Student: Which surface of the target does the binder cover? The target is a tetratricopeptide repeat-containing protein from Noviherbaspirillum humi, and the binder is an 89-residue minibinder.

Target sequence: MPTLASYHDRDLARQILLCAAERDPGNALHYLGLGDLCFSEGRLPEAKFNYRFAILLAPRDARGYARLGMAYERSGQYRFARTYYRKARFLSPGVTQYGFAIQRVALKCREDVDNEPY

Starting binder sequence: MLENLSPEAKEKFEKAPKLDDDKKEQFVIRVRYIIKKGKKESGGSSSSSSKKIAKKIFKKFLDLLDEDDKDEFLSKENALELFEALLKE

The predicted pose of the binder on its target:
């Protein structure tokens, strides 16, 4: 049986992040945090929404694009995931994880013949 | 915060059934920030100029929404209608 504290802790973390975003709405880090929380809960549409706003606020920060790619990958939307991972790699070429992510999702794109393989 | 929205904005939110109150509040906060940013970037010169800048910023957000993603909680059309209603406030 899950503990009551476990559910309460996630709800509290969400409220803290929402309050931070309300007080400081121009800070992309709040939206990365909200997205990560939603992602950990499997709430992928909400995670994508938060990551998109982080990208809007910090369009040269690779982290928003990488996280949006992760949300698309977990959703099985591998072409979208590859697109955003490529953007993350372009912005931060020294982060080797982005190259591995591109290779991982590219294999998934080739396995789905109905999707255009390019 | 939702109670103080214009009647037009309330109507548009009611037509977006995937949005609970927390998501509606998040959207309002973010759109109001974009509108404030448009005023700042216009140098406070005119209401028409600041609205044009805010619309340009919001269109960049819309470009990140994918029409083929049926799991999107907010379509481009709904997002734009909500933005326009809030911009009129």
């Amino acid at each position: 049986m899950p503990t009551l504290a476990s559910y309460h802790d996630r709800d509290l973390a969400r409220q803290i992040l929402l309050c931070a975003a309300e007080r400081d709405p121009g800070n992309a880090l709040h939206y990365l945090g909200l997205g990560d929380l939603c992602f950990s809960e499997g709430r992928l549409p909400e995670a994508k929404f938060n990551y998109r706003f982080a990208i809007l606020l910090a369009p040269r920060d690779a982290r928003g694009y990488a996280r949006l790619g992760m949300a698309y990958e977990r959703s099985g939307q591998y072409r979208f995931a590859r697109t955003y991972y490529r953007k993350a790699r372009f912005l931060s070429p020294g982060v080797t994880q982005y190259g591995f992510a591109i290779q991982r999702v590219a294999l998934k794109c080739r396995e789905d013949v109905d999707n255009e393989p390019y | 915060m939702l109670e103080n929205l214009s009647p037009e904005a309330k109507e548009k939110f009611e037509k977006a059934p995937k949005l609970d109150d927390d998501k509606k509040e998040q959207f309002v906060i973010r759109v109001r920030y974009i509108i404030k940013k448009g005023k700042k970037e216009s140098g406070g010169s005119s209401s028409s100029s600041s609205k044009k800048i805010a619309k340009k910023i919001f269109k960049k957000f819309l470009d990140l929404l994918d029409e083929d993603d049926k799991d999107e909680f907010l379509s481009k059309e709904n997002a734009l209608e909500l933005f326009e209603a809030l911009l009129k406030e």

Tutor: It covers a mostly helical face, where the target's hydrophobic F49, F53, L56 and L57 lie among charged residues such as E46, K48 and R52. The binder meets it with its second and third helices and the loop that follows them. All the structures and outcomes we discuss are computed, and none rests on a binding measurement.

Student: What does the binder mutation D69H do? D69 sits in that loop and forms a salt bridge with the target's K48.

Tutor: The mutant scores below the starting design, which remains the baseline. H69 makes no lasting contact with the target. Histidine is mostly uncharged, so the likely cost is the lost attraction to the lysine.

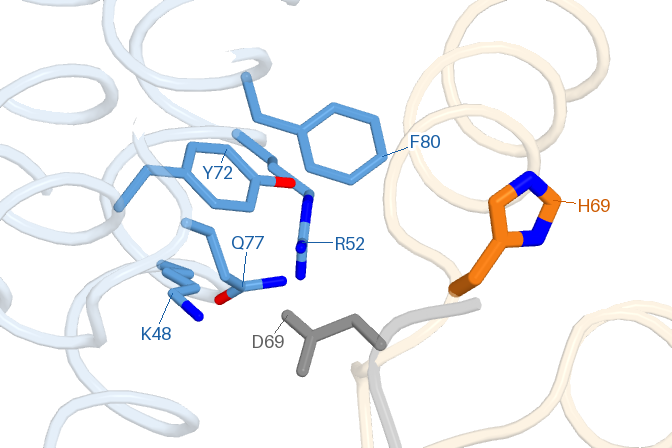
D69H near target K48, R52, Y72, Q77 and F80, with the old side chain in gray, the new one in orange and target residues in blue. Dashes in these pictures mark polar contacts in a single prediction; the discussion ignores those that don't recur across predictions.

Student: In the same loop, L65 rests against the target's R52. How does L65D fare?

Tutor: Predicted binding is reduced, and the mutation is dropped. D65 still touches R52 and adds a hydrogen bond to the target's Y72, but the binder's E72 loses its salt bridge with R52. Another negative charge may be awkward in an already acidic loop.

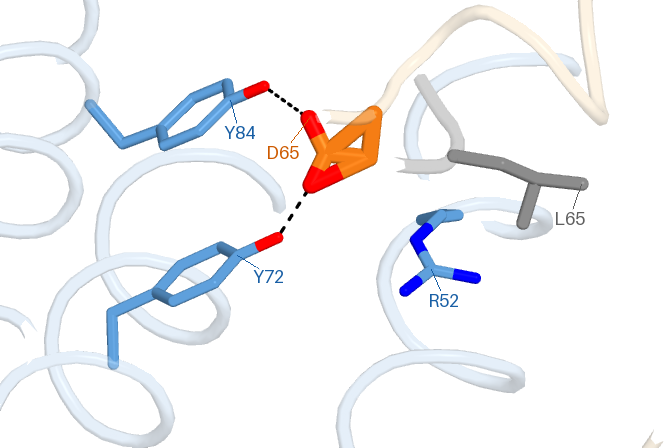
L65D with target R52, Y72 and Y84.

Student: And L65Q, replacing that same leucine beside R52?

Tutor: That is a predicted gain, and the mutant becomes the baseline. Q65 keeps the R52 contact, while the binder's I34 loses touch with the target's L56. The contacts don't explain the gain, though a long, neutral, polar side chain may suit a spot next to an arginine.

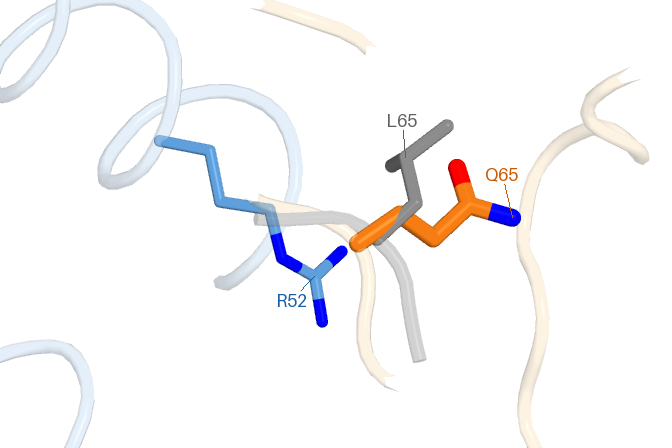
L65Q beside target R52.

Student: On the binder's second helix, Y33 lies against the target's P25, G26 and L57. What happens with Y33W?

Tutor: The modelled interaction gets weaker, so Y33 stays. Tryptophan keeps those partners and also reaches the target's F53. Perhaps the bigger ring fits less comfortably, since touching more of the target brings no benefit here.

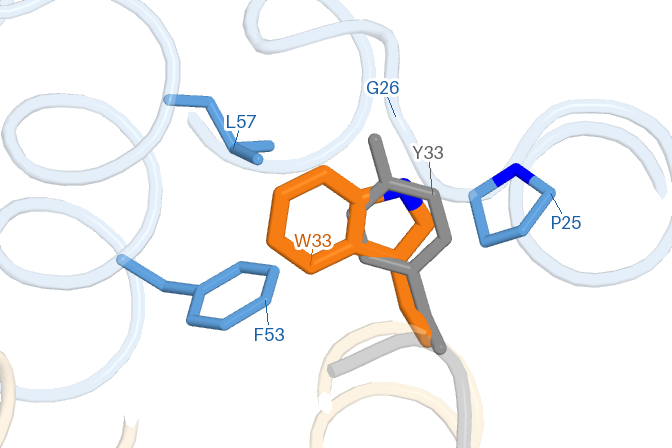
Y33W with target P25, G26, F53 and L57.

Student: I57, on the binder's third helix, touches the target's L56. What about I57L?

Tutor: It scores below the baseline and is set aside. The leucine still meets L56, and the binder's M1 and I29 pick up contacts with the target's E22 and A21, respectively. None of that accounts for the loss, but the altered branching may matter.

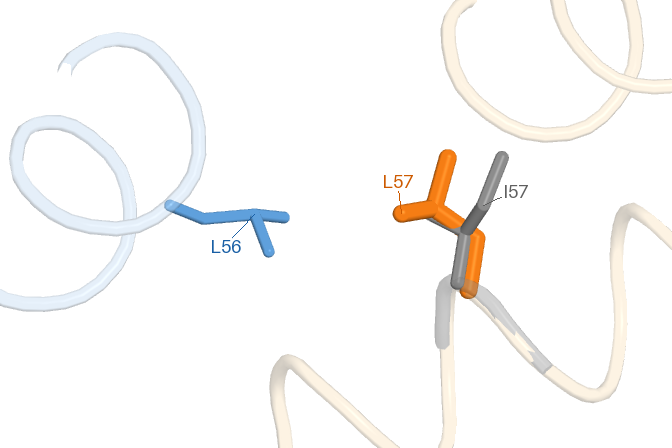
I57L next to target L56.

Student: I57V would shorten that isoleucine facing L56. What follows?

Tutor: The modelled interface deteriorates, and I57 is retained. Valine still touches L56 and binder M1 reaches target E22, but the binder's F27 loses the target's F49. With both leucine and valine falling short, I infer that isoleucine's particular shape helps seat the helices.

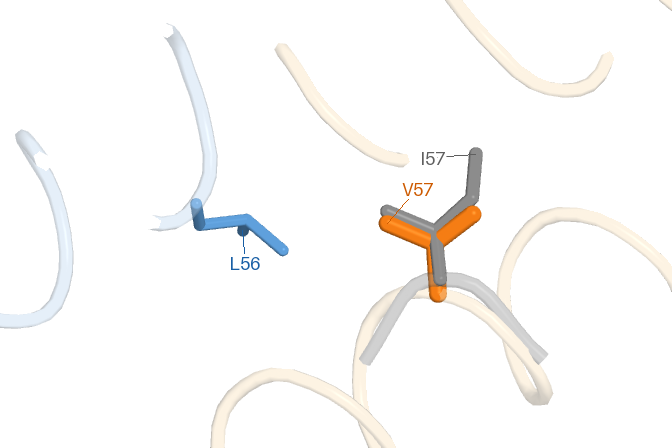
I57V next to target L56.

Student: K23, on the binder's second helix, forms a salt bridge with the target's E46 and lies near the target's R43. What does K23Q do?

Tutor: It brings a large predicted gain, making K23Q/L65Q the baseline. Q23 stays against E46 and hydrogen-bonds to it, and the binder's D22 now touches the target's R14. Glutamine probably keeps a polar link to E46 while removing the repulsion between lysine and R43. A salt bridge has to be judged together with the charges around it.

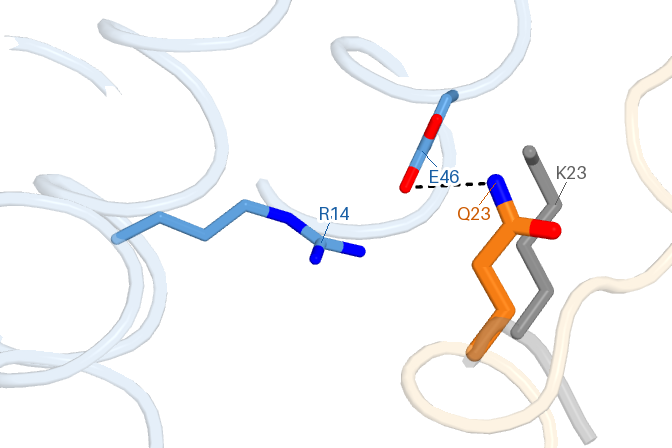
K23Q with target R14 and E46.

Student: In this baseline, the binder's loop residue F73 covers the target's P45, E46 and F49. How does F73V compare?

Tutor: It scores far below the baseline, so F73 stays. Valine touches the same residues, but presumably cannot cover them as fully as an aromatic ring. Elsewhere, binder D22 loses target R14, and the design suffers even though binder R30 gains target F49 and binder E72 pairs with target R52.

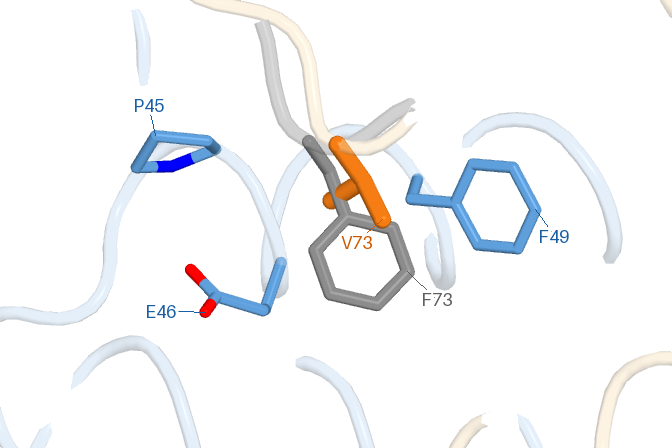
F73V with target P45, E46 and F49.

Student: D66, in the binder's loop, hydrogen-bonds to the target's Y72 and Y84 and leans on F80. What is the effect of D66P?

Tutor: Predicted binding is essentially unchanged, and the baseline keeps D66. Proline retains F80 but gives up the hydrogen bonds, while the backbone of the binder's L64 gains one to Y84. That new bond, or a stiffer loop, may offset what is lost.

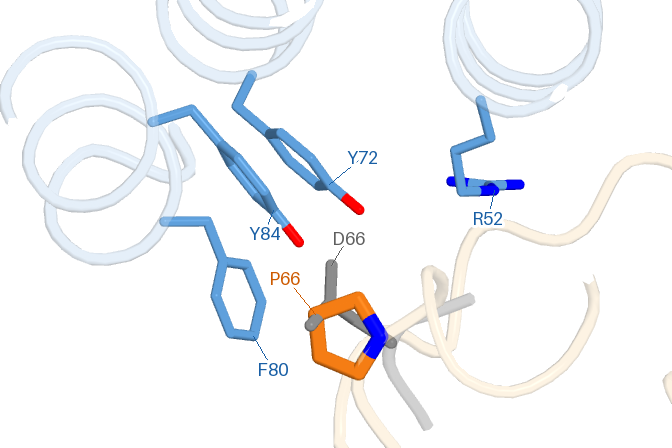
D66P with target R52, Y72, F80 and Y84.

Student: The binder's I34, on the second helix, now sits against the target's F53. What about I34M?

Tutor: The modelled interaction gets much weaker, and the mutation is discarded. Methionine still meets F53, while binder R30 gains target F49 and binder D22 loses target R14. Those shifts don't clearly explain so large a loss. A compact, branched side chain may fit here better than a long, flexible one.

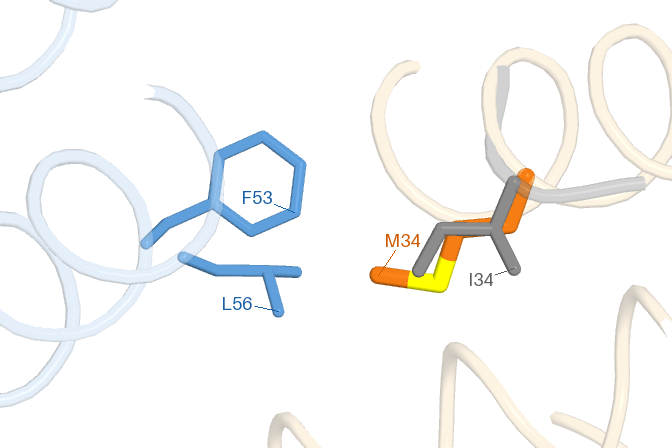
I34M with target F53 and L56.

Student: E25, on the same binder helix, has no persistent contact with the target. What does reversing its charge with E25R do?

Tutor: The mutant scores about level with the baseline and isn't adopted. Arginine only grazes the target's Q15 and L18, so this position is probably too peripheral for its charge to count for much.

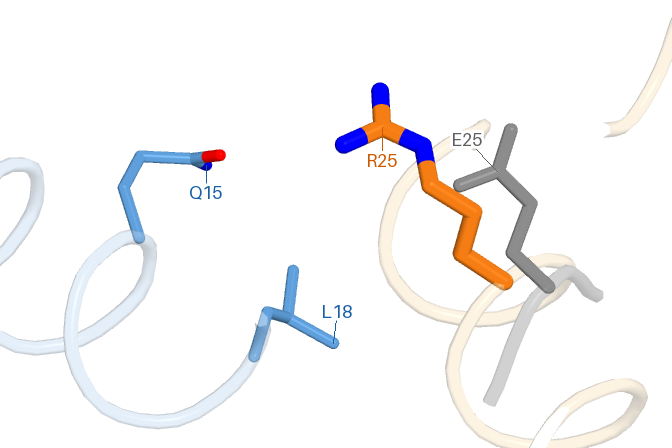
E25R with target Q15 and L18.

Student: The binder's G38, farther along that helix, also lacks a regular partner on the target. And G38A?

Tutor: There is no appreciable predicted change, and G38 stays. Alanine generally favors helices more than glycine does, but it makes no stable target contact either, which likely explains the indifference.

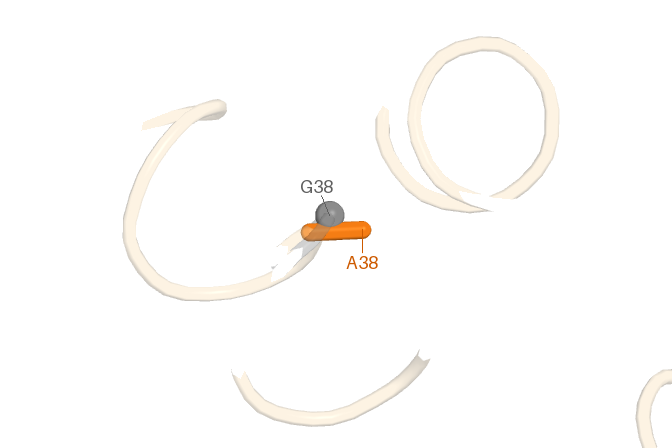
G38A, with no target residue near enough to be drawn.

Student: Returning to the binder's I34 and its contact with target F53, what does I34W give?

Tutor: A large predicted loss, so isoleucine remains. The binder's placement on the target becomes too uncertain to describe new contacts. Tryptophan may simply be too bulky, which would agree with methionine in suggesting a space that needs a compact shape.

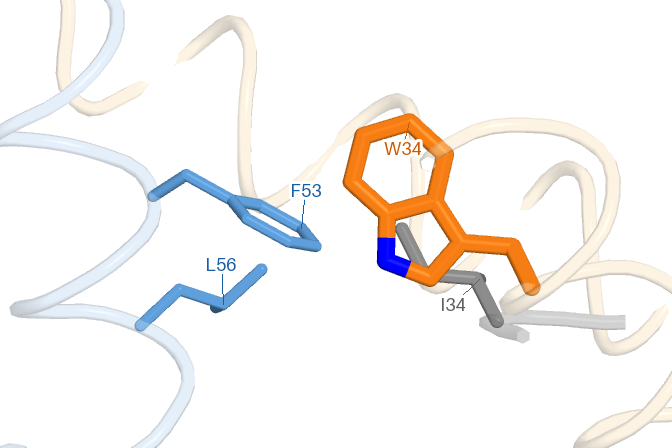
I34W with target F53 and L56.

Student: R30, on the binder's second helix, lies against the target's Y31 and F53 and hydrogen-bonds to N50. How does R30F do?

Tutor: The modelled interface deteriorates, and R30 is kept. Phenylalanine touches F53, L56 and L57 but loses Y31 and N50, and the binder's I34 comes away from F53. Binder Q26 takes up a hydrogen bond to N50, and binder D20 pairs with target R43, evidently without compensating. Arginine probably suits this spot because it offers both a long stem for the aromatic rings and a polar tip.

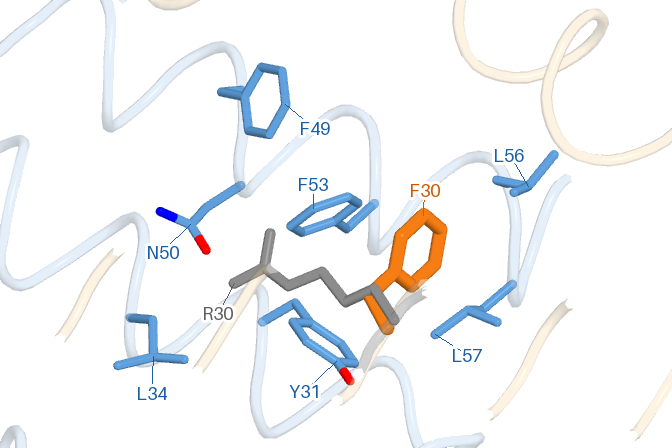
R30F with target Y31, L34, F49, N50, F53, L56 and L57.

Student: What if D69T replaces the binder's loop aspartate that pairs with target K48?

Tutor: Predicted binding is sharply reduced, so D69 stays. Threonine merely brushes the target's Q77, and the binder's D71 pairs with K48 instead. Together with histidine, this suggests the negative charge is needed at position 69 itself, and a nearby acid is a poor substitute.

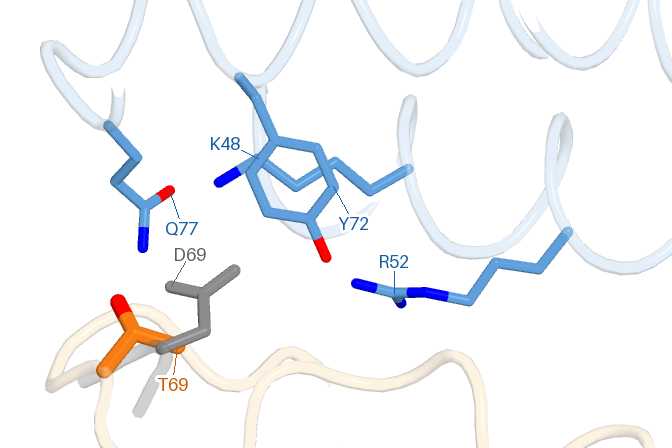
D69T with target K48, R52, Y72 and Q77.

Student: And R30L, at the binder arginine that contacts target Y31, N50 and F53?

Tutor: The mutant scores far below the baseline and is not carried forward. Leucine touches F49 and F53 but loses Y31 and N50. The binder's D20 and Q26 again engage R43 and N50, and its D71 meets the target's P45. As with phenylalanine, a purely hydrophobic side chain seems unable to replace arginine's reach and hydrogen bonding.

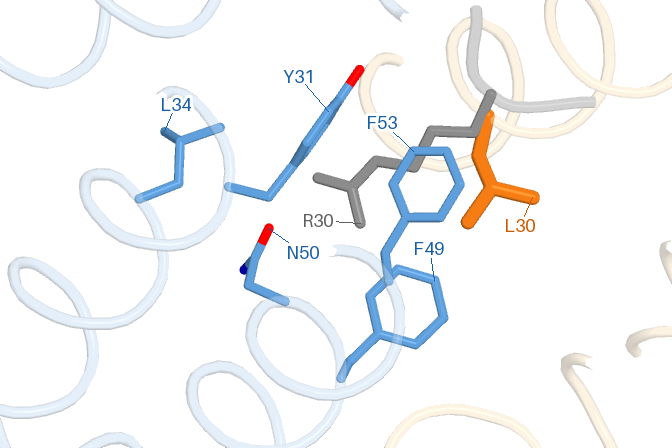
R30L with target Y31, L34, F49, N50 and F53.

Student: The baseline's Q65 rests against the target's R52. What comes of Q65G?

Tutor: It is a predicted loss, and Q65 stays. Glycine makes only marginal contact with the target's R52 and Y72. The binder's D66 trades its side-chain hydrogen bonds with Y72 and Y84 for a backbone bond to Y72 and a bond to Q77. Binder L64 gains a backbone bond to Y84, and binder D22 loses target R14. Removing the side chain probably takes support from R52 and loosens the loop.

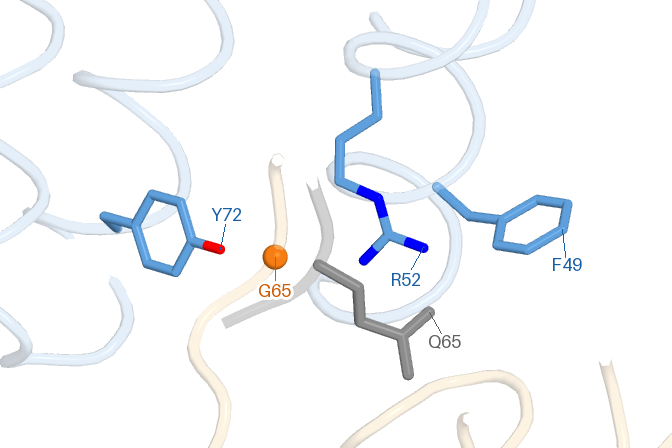
Q65G with target F49, R52 and Y72.

Student: Which design comes out best overall?

Tutor: K23Q/L65Q, which scores far above the start and has a confidently predicted interface. Whether it really binds is unknown.

Final binder sequence: MLENLSPEAKEKFEKAPKLDDDQKEQFVIRVRYIIKKGKKESGGSSSSSSKKIAKKIFKKFLDLQDEDDKDEFLSKENALELFEALLKE

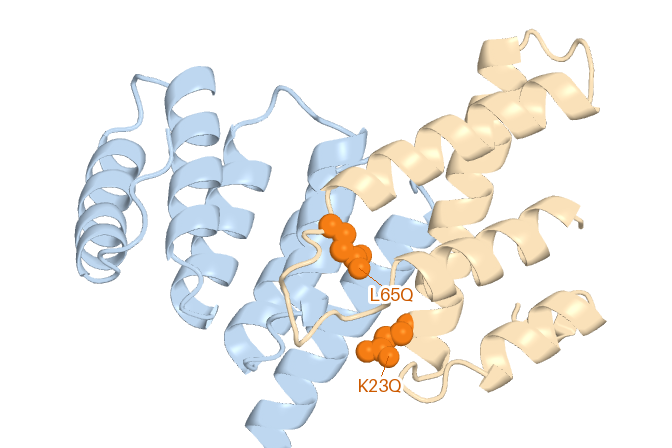
The final complex, with the target in pale blue, the binder in pale orange and the side chains changed by K23Q/L65Q as orange spheres.

Student: So what does this target want from a binder?

Tutor: The predictions favor closely fitted hydrophobic side chains on the central patch. That means a compact isoleucine at binder position 34 against the target's F53, a phenylalanine at 73 over P45 and F49, a tyrosine at 33 by P25 and L57, and an isoleucine at 57 near L56. The binder's F27 and F61 also cover this patch, although no mutant tests them.

Among the polar positions, the predictions favor arginine at 30 to span the target's Y31, N50 and F53, and aspartate at 69 for K48. Neutral glutamine is preferred at 23, where it bonds to E46 without repelling R43, and at 65, beside R52. Binder positions 25, 38 and 66 tolerate the substitutions tried.

The things to avoid are a positive charge at 23, a hydrophobic replacement at 30, larger or longer side chains at 33 and 34, reshaping 57, shrinking 73, aspartate or glycine at 65, and losing the charge at 69. Extra contacts alone are a poor guide, since several mutants gain them while predicted binding falls.